# Shaping a minibinder for a 16S rRNA methyltransferase

The target is the 16S rRNA (guanine966-N2)-methyltransferase of Desulfonauticus, or a domain of it: MIKITGGKLKGRKIFTVSGPGYRPATSRVRESLFSSLGSLGFFRGDEVVLDVFAGSGALGFEALSRGAKTVYFVEKMPKACASLKRTTLDLDLRENTVIICKDAFKALMNFPSRVKFDLIFVDPPYAKKCLLEIMNLILVNNLLKTNGVLIAEVEKSFCVEQDLFSLELIKEKLFGQTKVFIWKK

The starting design is a 70-residue minibinder: MTFAEQFKKHIRLILSGEDLERFLRAFEEYDRTGSTAALDRFFDAAGPEMRNLRALADRYDEKIREERAQ

Co-folded model of the target and the binder:
């Protein structure tokens, strides 16, 4: 069971998919991450957020609770998409969410050029190659606004040059066997 | 940084070994000539596991052509 850790929906339940391989970010990880975002000036109420590889949507729903205007969820698995829709209805968030039930790469290839994001979460389930392809697509399609923040969760052994993606690395945090990068445009 | 320089820099994180060497050789021909023929041969030989990378390369080609037309 996942509960929202802060904001106007604190304590409310996020529906989860059950099954092997589903490991949503813990409350501790989410609290730490959103504290860091608070220090960066999030959320003021006008932010548009992208949750790539949304899963149960823990990060995106947390962002909505804390004041984001709109979250786009991208998720390809039917059960996970159903879970996102169920949580959206339960929390009365239909006007604040867009759920795109497609493969992440295909979804991002087709975004309208006018849609840009203040905050992008990239939490791929398994593959370093997939993360890097998605980050490249985000950059080449100019999906991240100036002063926007991209957050990627990777295995702890992953290394990247500070300026590799033409983004400013502002924080790197270790959480057990994973680490989180926070980049700013 | 140009889109060509950006893709060339980032591909080193996506590919390794012989795949990286073959891609970079094909990309250098593309970068020099403007023709996708060498890249098309690379992706035809690489097979379906690189379909996302092929789509990404196509998007970079669009951006590179736009950039150079200015």
């Amino acid at each position: 069971m996942i509960k929202i850790t802060g904001g106007k929906l604190k304590g409310r339940k996020i529906f989860t998919v059950s099954g092997p391989g589903y490991r949503p970010a813990t409350s501790r990880v989410r609290e730490s991450l959103f504290s860091s975002l608070g220090s960066l000036g999030f959320f003021r109420g006008d932010e548009v957020v992208l949750d790539v590889f949304a899963g149960s949507g823990a990060l995106g729903f947390e962002a909505l609770s804390r004041g984001a205007k709109t979250v786009y969820f991208v998720e390809k698995m039917p059960k996970a998409c159903a879970s996102l829709k169920r949580t959206t209805l339960d929390l009365d968030l239909r006007e604040n969410t867009v759920i795109i039930c497609k493969d992440a790469f295909k979804a991002l290839m087709n975004f309208p050029s006018r849609v840009k994001f203040d905050l992008i979460f990239v939490d791929p389930p398994y593959a370093k190659k997939c993360l890097l392809e998605i980050m490249n697509l985000i950059l080449v399609n100019n999906l991240l606004k100036t002063n926007g923040v991209l957050i990627a969760e990777v295995e702890k052994s992953f290394c990247v040059e500070q300026d590799l993606f033409s983004l400013e690395l502002i924080k790197e945090k270790l959480f057990g066997q994973t680490k989180v990068f926070i980049w700013k445009k | 940084m140009t889109f060509a320089e950006q893709f060339k820099k980032h591909i080193r994180l996506i590919l390794s070994g012989e795949d990286l060497e073959r891609f970079l050789r094909a990309f250098e021909e593309y970068d020099r000539t403007g023709s996708t023929a060498a890249l098309d041969r690379f992706f035809d030989a690489a097979g379906p596991e690189m379909r996302n990378l092929r789509a990404l390369a196509d998007r970079y080609d669009e951006k590179i052509r736009e950039e150079r037309a200015q």

The site centers on a helical stretch of the target from Lys128 to Asn141, flanked by Phe105 and Met109 and by a loop around Asp163 and Leu164. The binder meets it with helices 1 and 4. All structures and effects on binding described here are computed, and none is measured.

## 1. Q6K and R59E

The binder's Gln6 only grazes the target's Val140, while its Arg59 lies against Met109, Val140 and Asn141 and hydrogen-bonds to Asn141 and the Met109 backbone. What happens when both replacements change the charge?

Predicted affinity is far lower, and the variant has no reliable placement on the target. Glutamate cannot donate a hydrogen bond to a backbone carbonyl, which makes R59E a suspect, but the two effects cannot be separated.

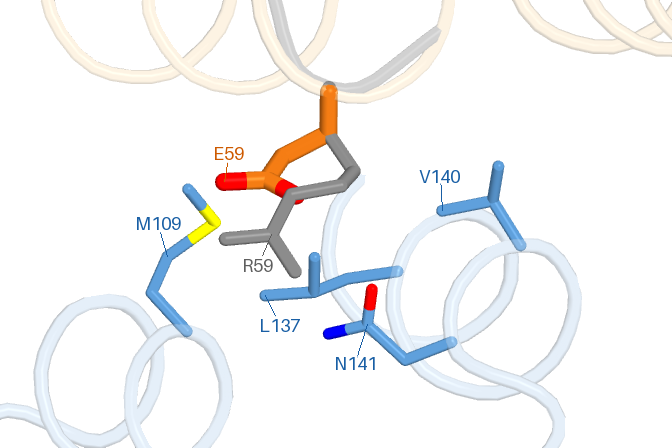
R59E on the earlier design's pose near target Met109, Val140 and Asn141, with the old side chain gray, the new one orange and target residues blue. Throughout, dashed lines are the polar contacts of just the one model drawn; the text goes by what most predictions agree on, which may be fewer bonds.

## 2. I14H and Y60A

On the binder, Ile14 rests against the target's Lys129, Leu132 and Glu133, and Tyr60 covers Val140 while hydrogen-bonding to Asn136. How does the starting design respond to histidine and alanine here?

The modelled interface deteriorates sharply, leaving no dependable pose. Histidine is more polar than isoleucine, and alanine lacks tyrosine's ring and hydroxyl, so either could be responsible.

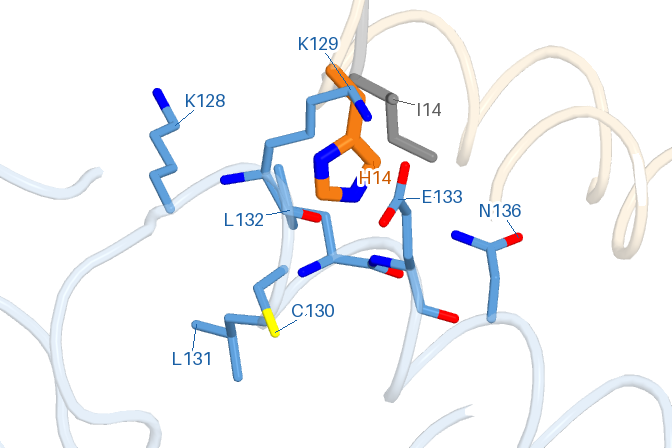
I14H on the earlier design's pose, near target Lys129, Leu132 and Glu133.

## 3. L13Q

The binder's Leu13 nestles against the target's Leu132, Leu164 and Phe165. What does a polar side chain do among these nonpolar neighbors?

Predicted affinity is essentially unchanged, so the starting design remains the running best. Gln13 loses Leu132 but still touches Leu164 and Phe165, and it hydrogen-bonds to the Phe165 backbone. The new bond may offset the lost packing.

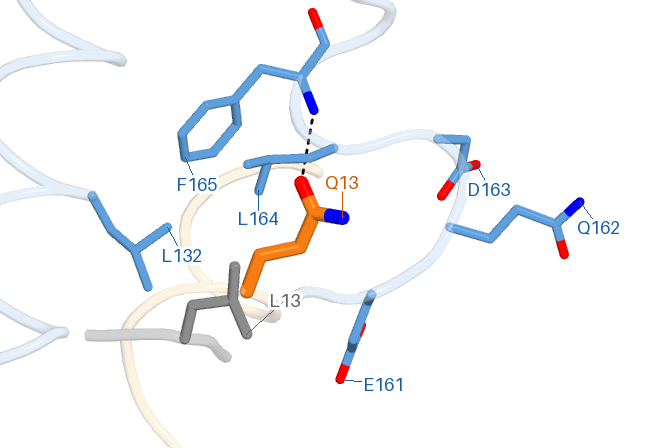
L13Q beside target Leu132, Leu164 and Phe165.

## 4. I14V

Valine is one carbon shorter than the binder's Ile14, which spans the target's Lys129, Leu132 and Glu133. What difference does that carbon make?

The replacement is expected to reduce affinity and is not kept. Val14 touches only Lys129, suggesting that isoleucine's extra reach helps cover this part of the target helix.

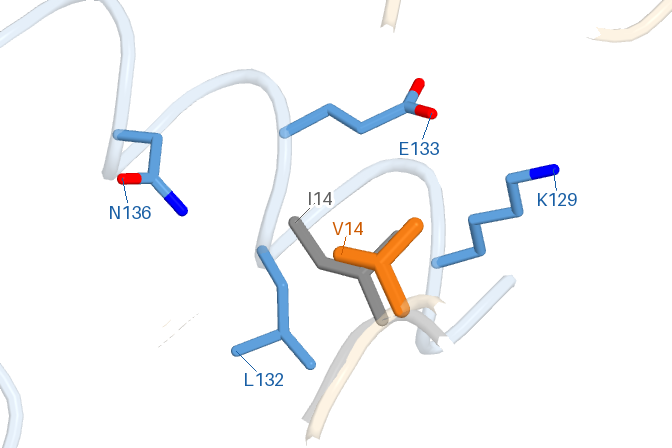
I14V beside target Lys129, Leu132 and Glu133.

## 5. H10F and L13Q

The binder's His10 hydrogen-bonds to the target's Asn136 and touches Phe165, while Leu13 meets Leu132, Leu164 and Phe165. How does phenylalanine at position 10 fare alongside glutamine at 13?

Predicted affinity is higher, and this variant becomes the running best. Phe10 gives up the hydrogen bond and lies across Leu132, Glu133 and Asn136. Gln13 touches Leu164 and bonds to Glu161. Elsewhere, the backbone of binder Glu49 gains a hydrogen bond to Lys129 and binder Asn52 gains one to Glu133, while Ile14 loses Glu133.

Since L13Q alone makes little difference, the nonpolar ring of Phe10 is the likelier source of the gain, though it may depend on its partner.

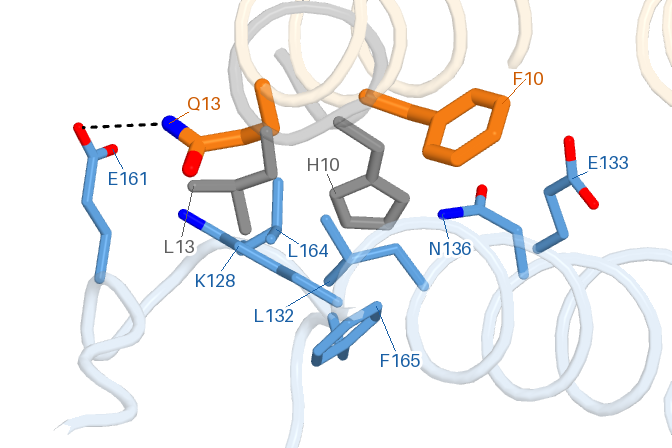
H10F and L13Q with target Leu132, Glu133, Asn136, Glu161 and Leu164.

## 6. N52W and A55V

Binder residues Asn52 and Ala55 both touch the target's Phe105, and Asn52 also bonds to Glu133. What comes of putting larger, nonpolar side chains beside that ring?

The pair is expected to reduce affinity greatly, and no convincing complex emerges. Crowding near Phe105 or loss of the Glu133 bond could explain it, but neither replacement is tested alone.

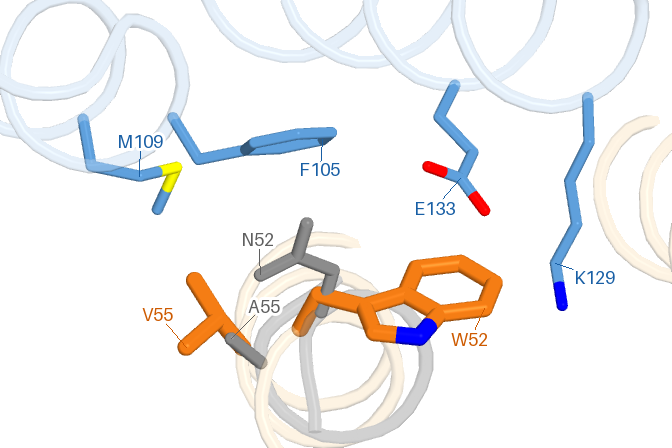
N52W and A55V near target Phe105, Met109 and Glu133.

## 7. I11F and K63R

The binder's Ile11 has no lasting contact with the target, and its Lys63 leans on Val140. What do phenylalanine and arginine change?

The modelled interface improves, and both replacements join the running best. Arg63 hydrogen-bonds to the backbone of Val140, Phe11 still makes no stable target contact, and binder Glu49 loses its bond to Lys129. Arginine's guanidinium group suits a backbone carbonyl near a helix end, but an indirect contribution from Phe11 remains possible.

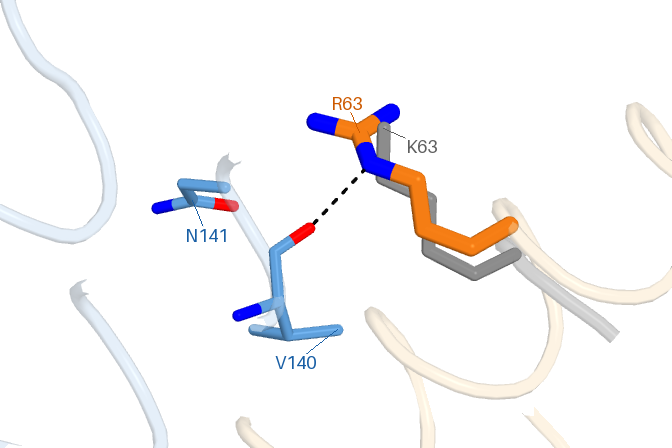
K63R beside target Val140 and Asn141.

## 8. L56A and R63M

The binder's Leu56 sits among the target's Phe105, Glu133, Asn136 and Leu137, and Arg63 bonds to the Val140 backbone. How do alanine and methionine compare?

Predicted affinity falls steeply, and the binder's position becomes uncertain. Alanine probably leaves a gap in the middle of the interface, and methionine cannot supply arginine's hydrogen bond. Either loss might be enough.

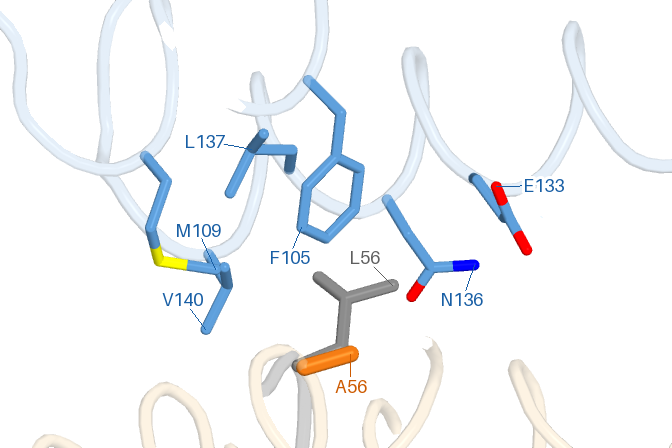
L56A on the earlier design's pose, near target Phe105, Asn136 and Leu137.

## 9. L53G and L56H

The binder's Leu53 just brushes the target's Glu133, while Leu56 fills the space by Phe105, Glu133, Asn136 and Leu137. What follows from glycine and histidine in their places?

The modelled interface deteriorates severely, with no trustworthy binding geometry. Glycine may loosen helix 4, and a polar ring may fit poorly beside Phe105 and Leu137. This variant cannot tell those explanations apart.

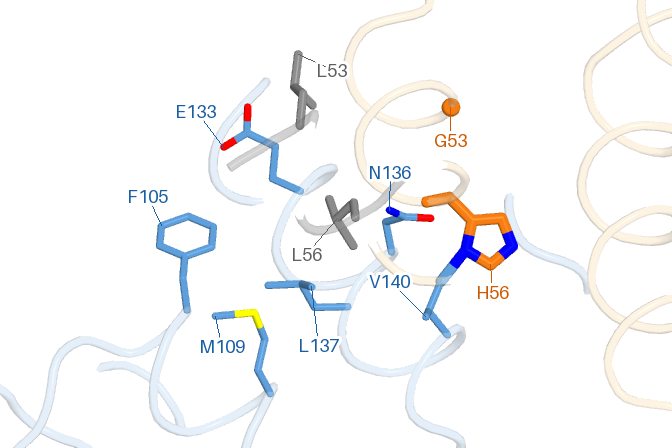
L56H and L53G near target Phe105, Glu133 and Leu137.

## 10. Q13M and L53S

In the running best, Gln13 touches the target's Leu164 and Leu53 skims Glu133. What if the first becomes nonpolar and the second polar?

Predicted affinity is much lower, and the variant finds no well-defined pose. With no new contacts to inspect, this result alone does not show which replacement is responsible.

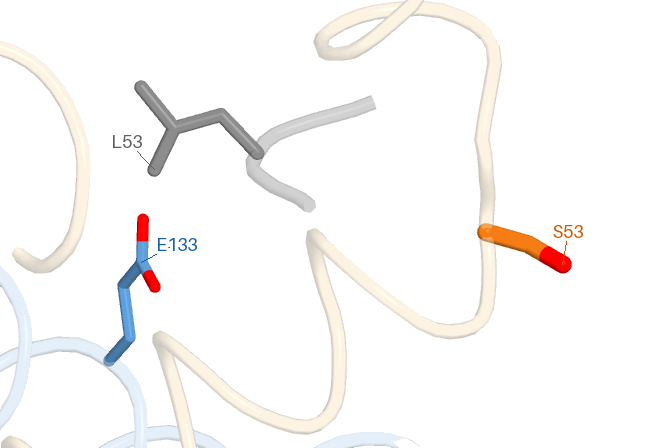
L53S on the earlier design's pose, beside target Glu133.

## 11. L53S

The binder's Leu53 makes only glancing contact with the target's Glu133. What does serine do there when Gln13 stays?

The replacement is expected to enhance affinity and enters the running best. Ser53 hydrogen-bonds to Glu133, and binder Glu49 regains its backbone bond to Lys129. Meanwhile binder Asn52 loses its bond to Glu133, and Leu56 draws away from Phe105 and Glu133.

A hydroxyl probably suits the target's carboxylate better than leucine does. The comparison also implicates Q13M in the previous variant's drop, although the contacts do not explain why leucine is tolerated at position 13 and methionine apparently is not.

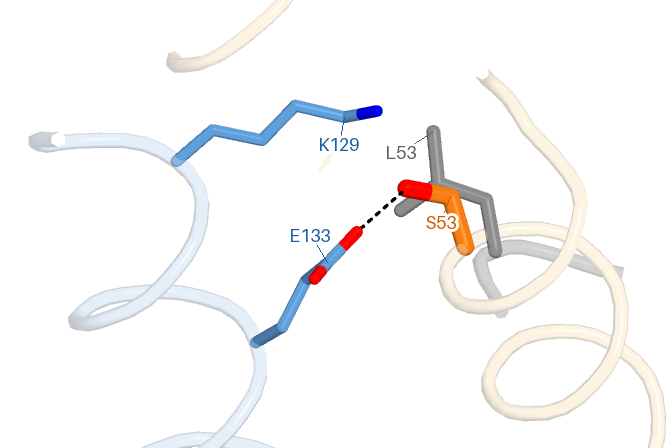
L53S with target Lys129 and Glu133.

## 12. K9R and E49R

The binder's Lys9 forms a salt bridge with the target's Asp163, bonds to its backbone and touches Leu164. Glu49, in a binder loop, bonds through its own backbone to Lys129. How does arginine fare at both positions?

Predicted affinity is far lower, and no credible pose results. Arg49 may repel Lys129, or the bulkier tip of Arg9 may disturb the fit at Asp163. Their shares are unknown.

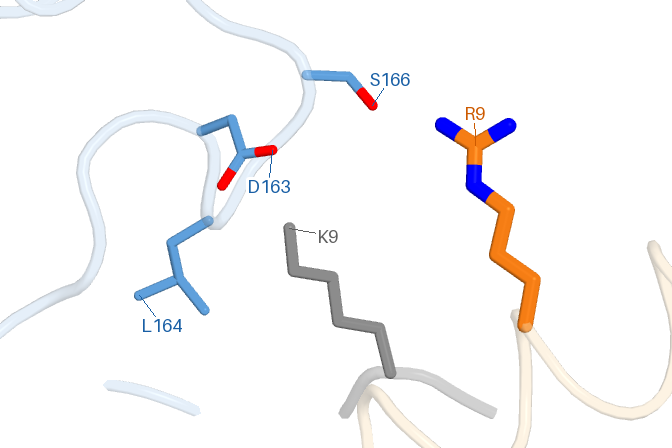
K9R on the earlier design's pose, near target Asp163, Leu164 and Ser166.

## 13. L56M

The binder's Leu56 now rests on the target's Asn136 and Leu137. What does methionine, also nonpolar but longer and unbranched, do in its place?

The modelled interface deteriorates greatly. Met56 keeps those neighbors and adds Phe105, and binder Asn52 bonds to Glu133 again. However, binder Tyr60 no longer packs against Asn136, nor Arg63 against Val140. Methionine may shift helix 4 enough to loosen its far end, so extra local contact need not mean a better overall fit.

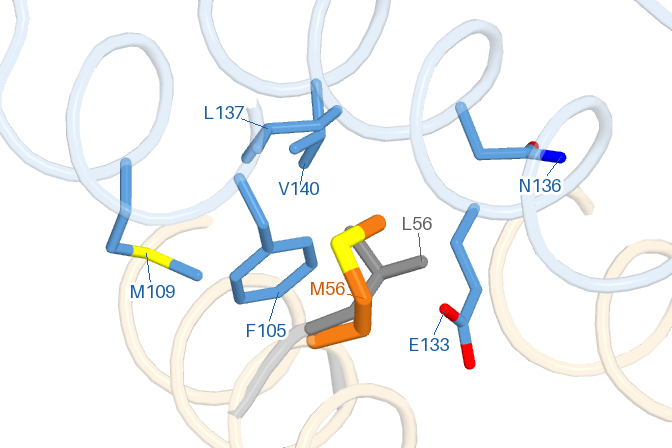
L56M among target Phe105, Asn136, Leu137 and Val140.

## 14. R63S

The binder's Arg63 lies against the target's Val140 and bonds to its backbone. How does serine, a much smaller hydrogen-bond donor, compare?

The replacement is expected to reduce affinity drastically, and the complex has no settled arrangement. Serine is probably too short to reach Val140, which both lysine and arginine touch.

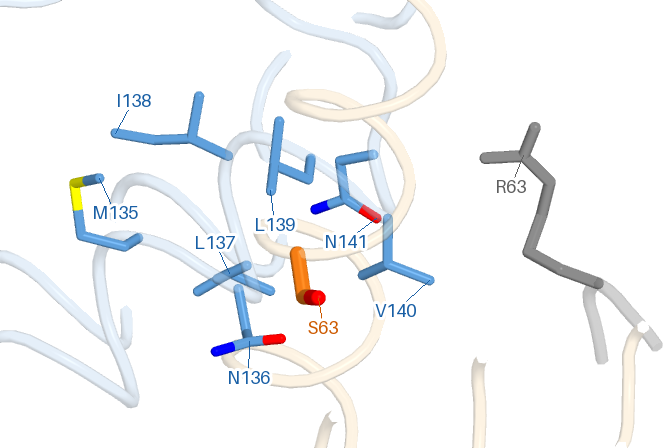
R63S on the earlier design's pose, near target Leu139, Val140 and Asn141.

## 15. R59H

The binder's Arg59 stretches over the target's Met109, Val140 and Asn141, bonding to Asn141 and the Met109 backbone. What changes with histidine?

Predicted affinity is much lower. His59 still touches Met109 and Val140 and bonds to Asn141, but it loses the Met109 backbone bond and the packing against Asn141. Arginine's length and multiple donors seem necessary to bridge these two target helices.

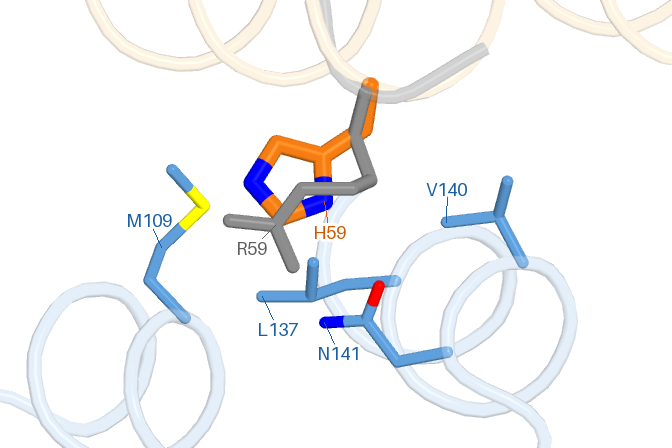
R59H beside target Met109, Val140 and Asn141.

## What this target favors

The best design overall is variant 11, which carries H10F, I11F, L13Q, L53S and K63R. Its modelled interface is confident, and its predicted affinity is far higher than the starting design's.

Its sequence is: MTFAEQFKKFFRQILSGEDLERFLRAFEEYDRTGSTAALDRFFDAAGPEMRNSRALADRYDERIREERAQ

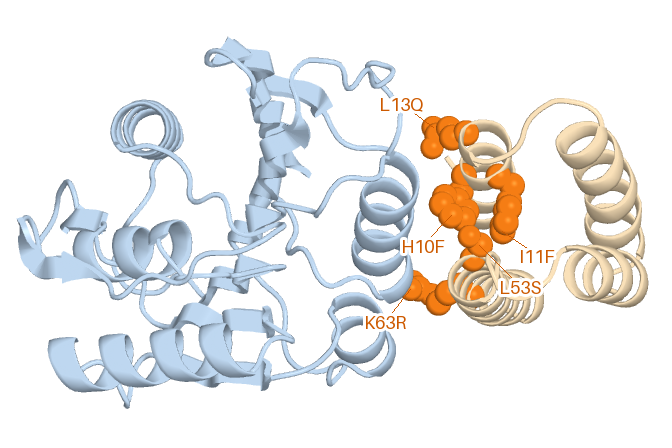
The final complex, with the target pale blue, the binder pale orange and side chains that differ from the start as orange spheres.

On binder helix 1, the predictions favor phenylalanine at position 10, lying across the target's Leu132, Glu133 and Asn136, and isoleucine over valine at 14. Position 13 accepts leucine or glutamine beside Leu164. Phe3 against Val140 and Lys9 at Asp163 persist throughout the improvements, though neither is tested alone.

On helix 4, they favor a small hydrogen-bond donor at 53 facing Glu133, and leucine at 56 against Asn136 and Leu137. Long, positively charged side chains suit 59 and 63, where arginines reach the backbones of Met109 and Val140. Tyr60 connects Asn136 and Val140, while Asn52 and Ala55 meet Phe105.

The clearest things to avoid are shorter side chains at 14, 59 and 63 and methionine at 56, even though it resembles leucine. Paired replacements add more tentative warnings against methionine at 13, bulk at 52 and 55, and arginine at 9 and 49.